# Mutating a minibinder against A-type ATP synthase subunit F

The target is A-type ATP synthase subunit F from Candidatus Bathyarchaeota.

Target sequence: MGKIAIIAEEDLAGFFRVAGLRNAYGVKNAKEAEELLWKLIDRADISVIAITEGLAKDMMDAVREASQRLTPTVITIPGREGPLPEMAAPIMELVKRTVGMEIKL

Starting binder sequence: MSKKEALKALAKIVEAGGSADEVIKVLEKGDDEQTEEVLAILKAAKDSGFSDESILPYVKLAIVFLKQ

Predicted structure:
């Protein structure tokens, strides 16, 4: 039974914390986000780490390295800028991999 | 609603280009701690002013987390 950790810009992380999310972490830049990623990756109680795209775009080597592990799953999510074109993830590929092709037509 | 049923419903919403409200309604039918945590994240994003275009990628977070 793992938890979700969110690494985000300080204002967005603050908003998540006010909404009740205990594992929302605010950082000022990609360097801080990368340092935090490596601390969170070793926590046995975290199964998903989500990083906002504004931070992740400047730390993709670390994201790729962390993603080589079976757990936790590392993903990116839009921040306040909205989805970044260079970070667009194929959501449908994730859906296919996670839930399979269960749709009958 | 089981996690498997929720995951299927979420996948259909993503495929159809649905709204954040549709995603939230699916997750509200869940009654476990994992579903509640994901729902809180999505509601927080919506309440902070995120558009559906920005919220829908958060469904990948829900899918990954609930699959576990």
């Amino acid at each position: 039974m793992g938890k979700i950790a969110i690494i985000a810009e300080e204002d967005l992380a603050g908003f998540f914390r006010v909404a009740g999310l205990r594992n929302a972490y605010g950082v000022k830049n990609a360097k801080e986000a990368e340092e935090l990623l490596w601390k969170l990756i070793d926590r046995a109680d975290i199964s998903v780490i989500a990083i906002t795209e504004g931070l992740a775009k400047d730390m993709m080597d670390a994201v790729r390295e962390a993603s080589q592990r079976l757990t936790p799953t590392v993903i990116t999510i839009p921040g306040r800028e909205g989805p970044l074109p260079e970070m667009a993830a194929p959501i449908m590929e994730l859906v296919k991999r996670t839930v399979g092709m269960e749709i009958k037509l | 609603m089981s996690k498997k049923e929720a995951l299927k419903a979420l996948a259909k919403i993503v495929e159809a280009g649905g709204s954040a409200d549709e995603v939230i309604k699916v997750l509200e039918k869940g009654d476990d701690e994992q579903t509640e945590e994901v729902l809180a994240i999505l509601k927080a994003a919506k309440d902070s002013g995120f558009s559906d275009e920005s919220i829908l990628p958060y469904v990948k977070l829900a899918i990954v987390f609930l699959k576990q």

All structures and binding effects described here are computed rather than measured, and may be mistaken.

(1) The binder mutations A44W and L61V together are predicted to weaken binding greatly. In the starting design, A44 lies against target F15 and F16, and L61 against target I4, V48 and I75. The mutant cannot be placed reliably on the target. Tryptophan may crowd the phenylalanines, or valine may underfill the hydrophobic patch, and neither mutation is kept.

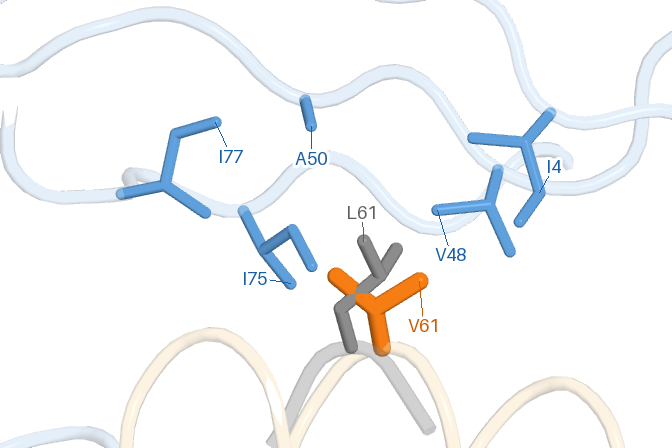
L61V beside target I4, V48, I75 and I77, with the old side chain gray, the new one orange and target residues blue. Throughout, dashed lines are the polar contacts of just the one model drawn; the text goes by what most predictions agree on, which may be fewer bonds.

(2) Combining E53V with K60T is expected to reduce affinity. V53 touches target P83, as the glutamate does. T60 rests on target I91 and L94 but lacks the lysine's hydrogen bond to the target T76 backbone, probably because it is too short. Binder Q68 also loses its bond to target S47. The starting design remains the parent sequence.

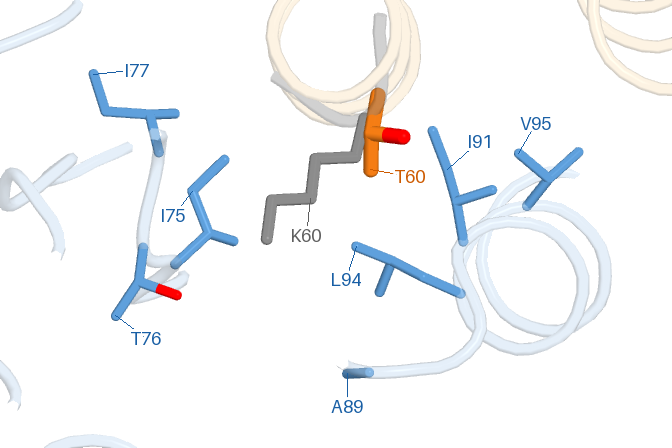
K60T with target T76, I91 and L94.

(3) On its own, L7F is predicted to be very harmful. L7, in the binder's first helix, only grazes target V99, and the mutant has no dependable bound model. So slight a contact does not explain the result, though the larger ring might disturb the binder's own packing. Leucine stays.

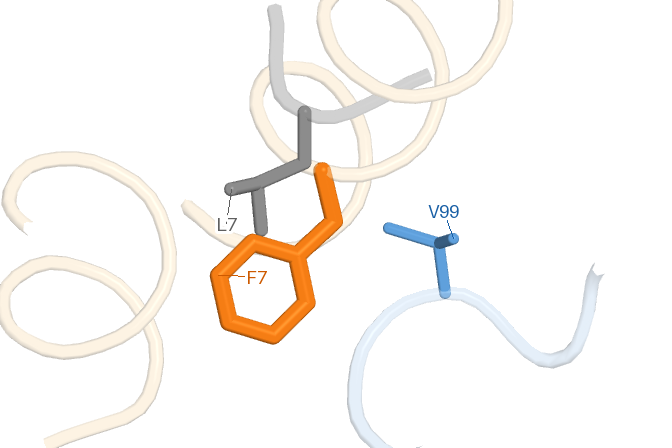
L7F next to target V99.

(4) G17N and L61M are jointly predicted to improve binding. Loop position 17 makes no lasting target contact as either residue. In helix 4, M61 keeps the leucine's contacts with target I4 and I75 and exchanges V48 for I77. Flexible methionine may conform better to these branched side chains, although a contribution from G17N cannot be excluded. This design becomes the parent sequence.

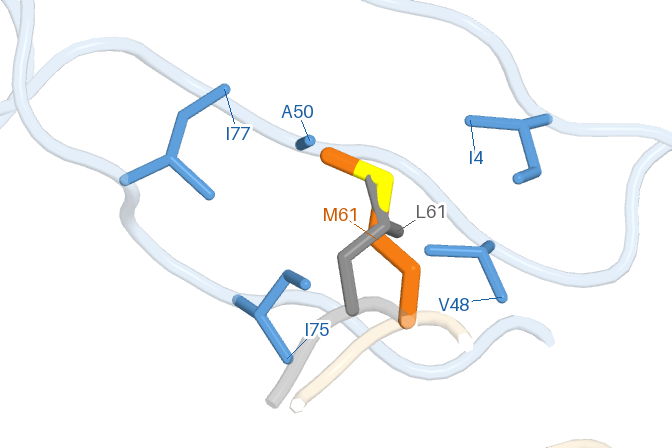
L61M among target I4, V48, I75 and I77.

(5) The design carrying A44V and K60M is predicted to destabilize the complex. V44 still meets target F15 and F16. M60 keeps target I91 and trades L94 for V95, but cannot donate the lysine's hydrogen bond to the target T76 backbone. As in design 2, hydrophobic contact may be a poor substitute for that bond, though neither design isolates position 60. Both mutations are dropped.

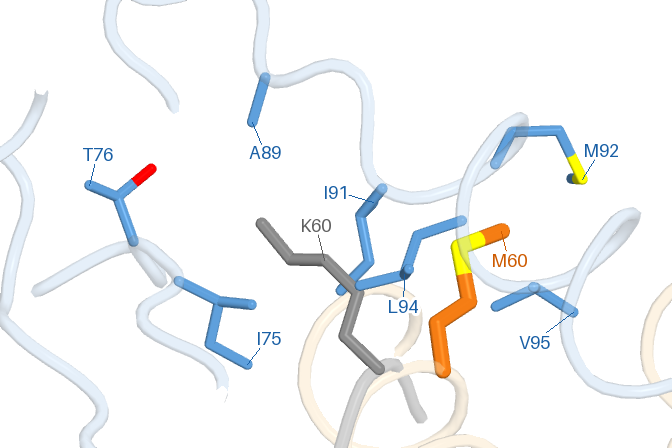
K60M with target T76, I91, L94 and V95.

(6) Reduced affinity is expected from E15L with A44G. L15 retains target M92 and adds L105, whereas G44, in helix 3, only brushes the target phenylalanines that alanine rests on. Glycine removes a methyl group and tends to loosen helices, which may outweigh the added leucine contact. The parent sequence is unchanged.

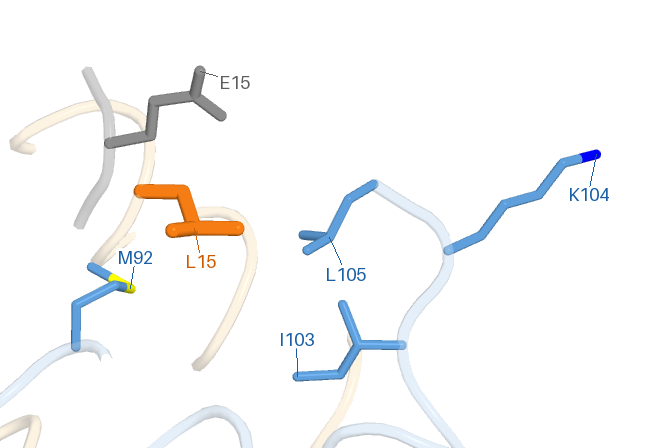
E15L near target M92 and L105.

(7) Q34F paired with M61I is predicted to impair binding. Q34 touches target M1, while F34 finds no consistent partner. I61 holds target I4 and I75 but misses I77, perhaps because a β-branched side chain adapts less readily than methionine. Binder E37 also loses a hydrogen bond to the target I4 backbone. The pair is set aside.

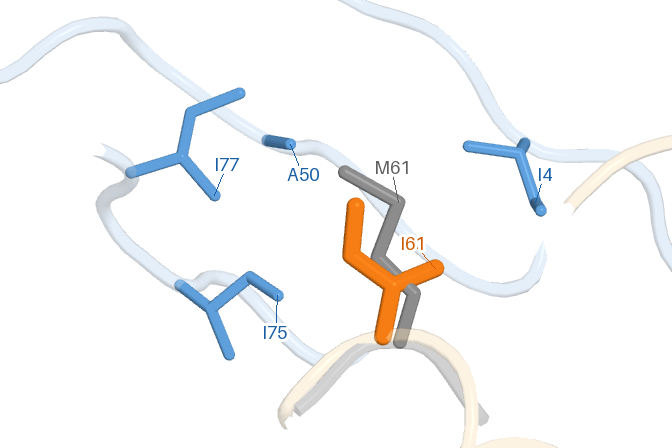
M61I among target I4, I75 and I77.

(8) With I41V and V64S, binding is predicted to weaken sharply. V41 keeps target I4, I6 and L21 but no longer reaches F16, and S64 keeps target T73 but loses V48. Both mutations remove nonpolar surface from hydrophobic contacts, so either could be responsible. Neither is carried forward.

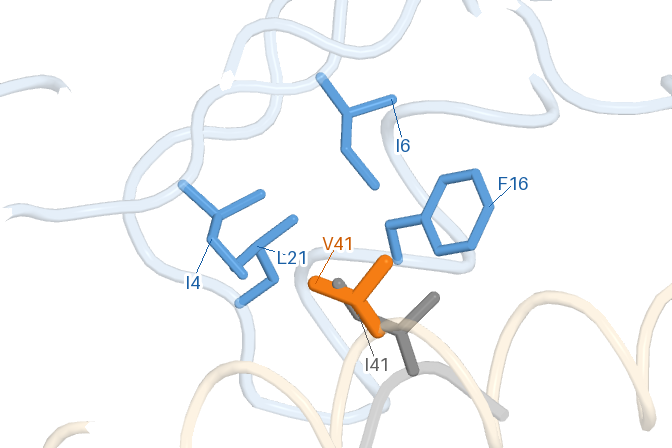
I41V with target I4, I6, F16 and L21.

(9) The single mutation I63T is expected to enhance affinity. In helix 4, I63 lies against L94, V95 and T98 of a target helix, and the smaller threonine keeps V95 and T98. Farther away, the binder S48 backbone gains a hydrogen bond to target R80, and binder D47 meets target F15. The local contacts offer no clear explanation, but reduced bulk may let the binder settle differently. T63 enters the parent sequence.

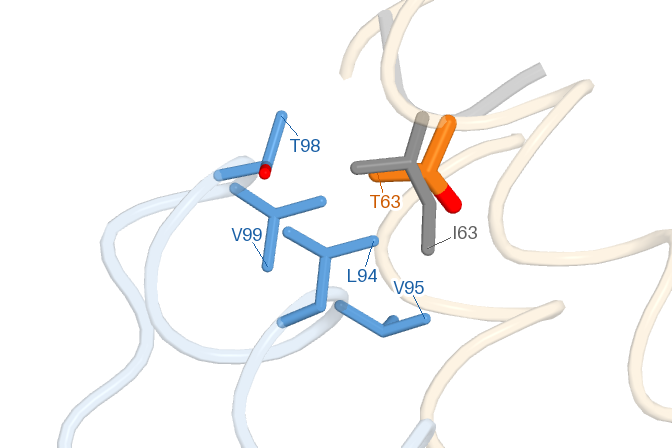
I63T beside target L94, V95 and T98.

(10) Together, V14S and Q68N are predicted to destabilize the complex severely. In the parent sequence, V14 of helix 1 contacts target I91 and M92, and the terminal Q68 hydrogen-bonds to target S47. No reliable bound arrangement emerges for the mutant. Serine may be too polar for its site, or asparagine too short, and both are discarded.

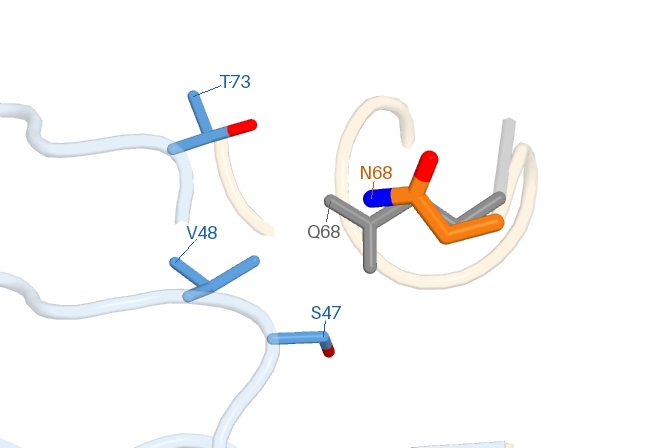
Q68N near target S47, V48 and T73.

(11) The reversion T63I, combined with K67A, is expected to reduce affinity greatly. I63 regains target L94 but leaves T98. A67 still touches target T98, though without the lysine's hydrogen bond to its backbone. Undoing design 9 probably accounts for part of the effect, and the missing bond may add to it. The parent sequence keeps T63 and K67.

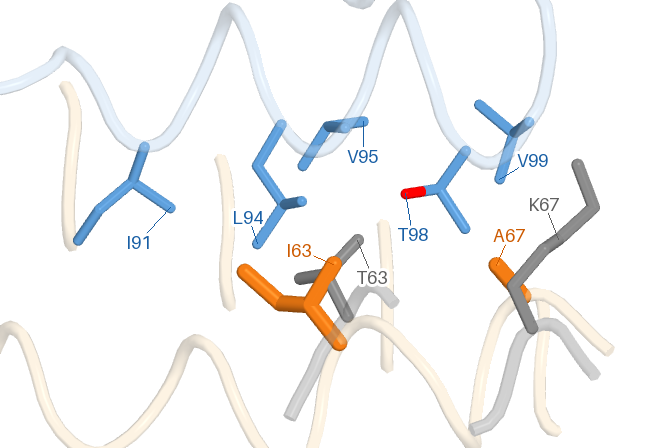
T63I and K67A with target L94, V95 and T98.

(12) Y58I with F65S is predicted to be highly harmful. Both positions lie in helix 4, where Y58 contacts target I77 and P78 and hydrogen-bonds to the P78 backbone, while F65 covers target G2, K3, I4 and V48. The mutant's position on the target is uncertain, plausibly because neither smaller residue replaces a broad aromatic surface. Both rings are retained.

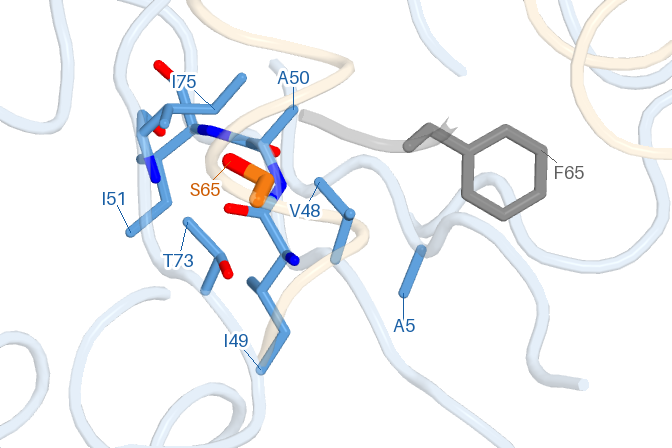
F65S, with the variant laid onto the pose of the parent sequence, near target V48, A50, T73 and I75.

(13) Introducing L56F and K67E is predicted to impair binding severely. L56 has only a glancing contact with target I91, whereas K67 donates a hydrogen bond to the target T98 backbone, which glutamate cannot do. That loss would fit design 11, but without a trustworthy bound model the bulk of F56 remains another candidate. The design is rejected.

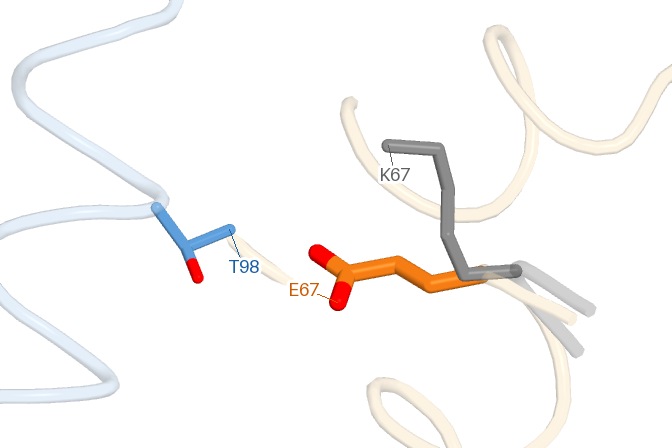
K67E beside target T98.

(14) Q68N alone is predicted to weaken binding greatly. Asparagine has the same amide as glutamine on a side chain one methylene shorter, and it only skims target S47, V48 and T73, forming no hydrogen bond to S47. Reach therefore seems to matter, and this mutation could suffice to explain design 10, leaving the effect of V14S unknown. Q68 stays.

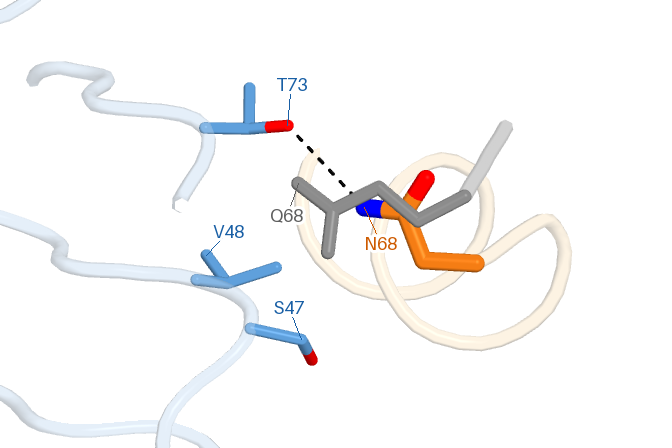
Q68N with target S47, V48 and T73.

(15) A40V together with S54T is predicted to strengthen binding. In helix 3, A40 scarcely reaches target L21, whereas V40 sits against target G20. In helix 4, T54 turns the serine's marginal contacts with target P78 and G82 into firmer ones. Each slightly larger side chain may fill space beside a target loop, although their contributions cannot be separated. Both join the parent sequence.

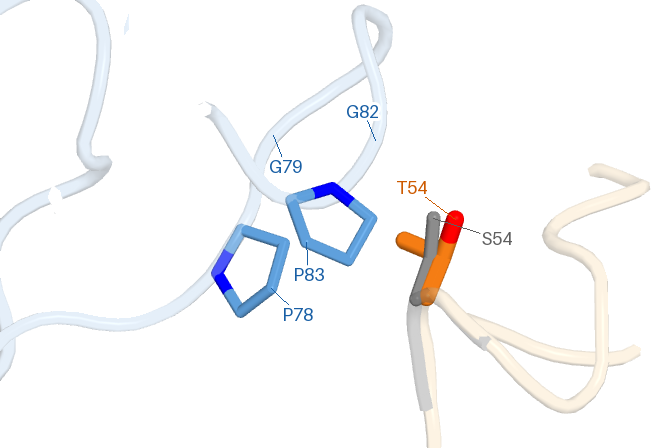
S54T beside target P78, G79, G82 and P83.

(16) For V40A with A45V, a large reduction in affinity is expected. A40 gives up the contact with target G20, while V45 presses on target F16, which A45 only grazes. Binder E37 also loses its hydrogen bond to the target I4 backbone. V45 may push helix 3 out of position, adding to any cost of the reversion. The parent sequence stands.

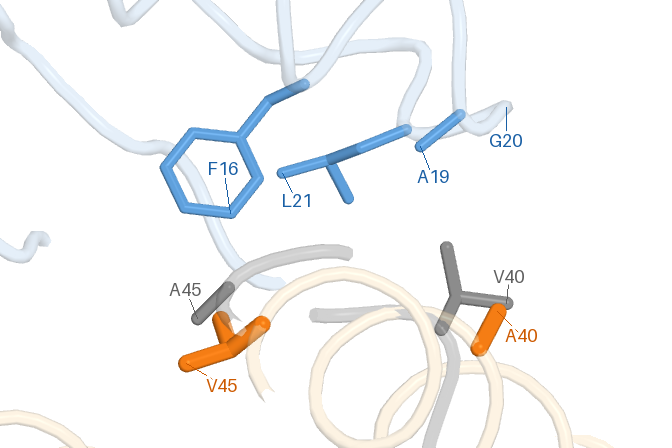
V40A and A45V with target F16, A19, G20 and L21.

Design 15 is the best overall. It carries G17N, A40V, S54T, L61M and I63T, which together are predicted to improve binding greatly over the start, and its interface is modelled with confidence.

Final binder sequence: MSKKEALKALAKIVEANGSADEVIKVLEKGDDEQTEEVLVILKAAKDSGFSDETILPYVKMATVFLKQ

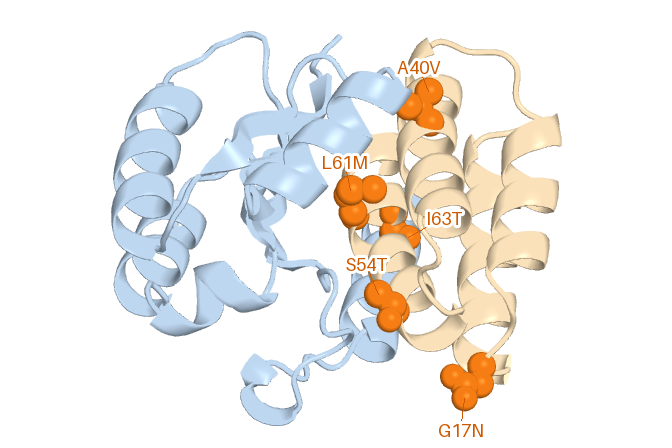
The whole final complex, with the target pale blue, the binder pale orange and the side chains that differ from the start as orange spheres.

The predictions favor a binder whose helices 3 and 4 cover the target's hydrophobic surface with closely fitted side chains. Binder I41 and a flexible M61 gather around target I4, V64 and an aromatic F65 cover target V48, and a small A44 faces target F15 and F16. The rings of binder F50 and Y58 meet the target loop from P78 to R80. Modest bulk is favored at binder positions 40 and 54, taken together, and threonine is preferred to isoleucine at 63.

Around this core, the models favor polar side chains long enough to form hydrogen bonds: binder E37, Y58 and K60 to the target backbone, Q68 to target S47 and T73, and possibly K67 to target T98. They argue most directly against shortening binder Q68 or placing phenylalanine at position 7. With less certainty, since the mutations come in pairs, they also discourage resizing binder A44, enlarging A45, putting β-branched residues at 61, trimming I41 or V64, and replacing the aromatics at 58 and 65 or the lysines at 60 and 67.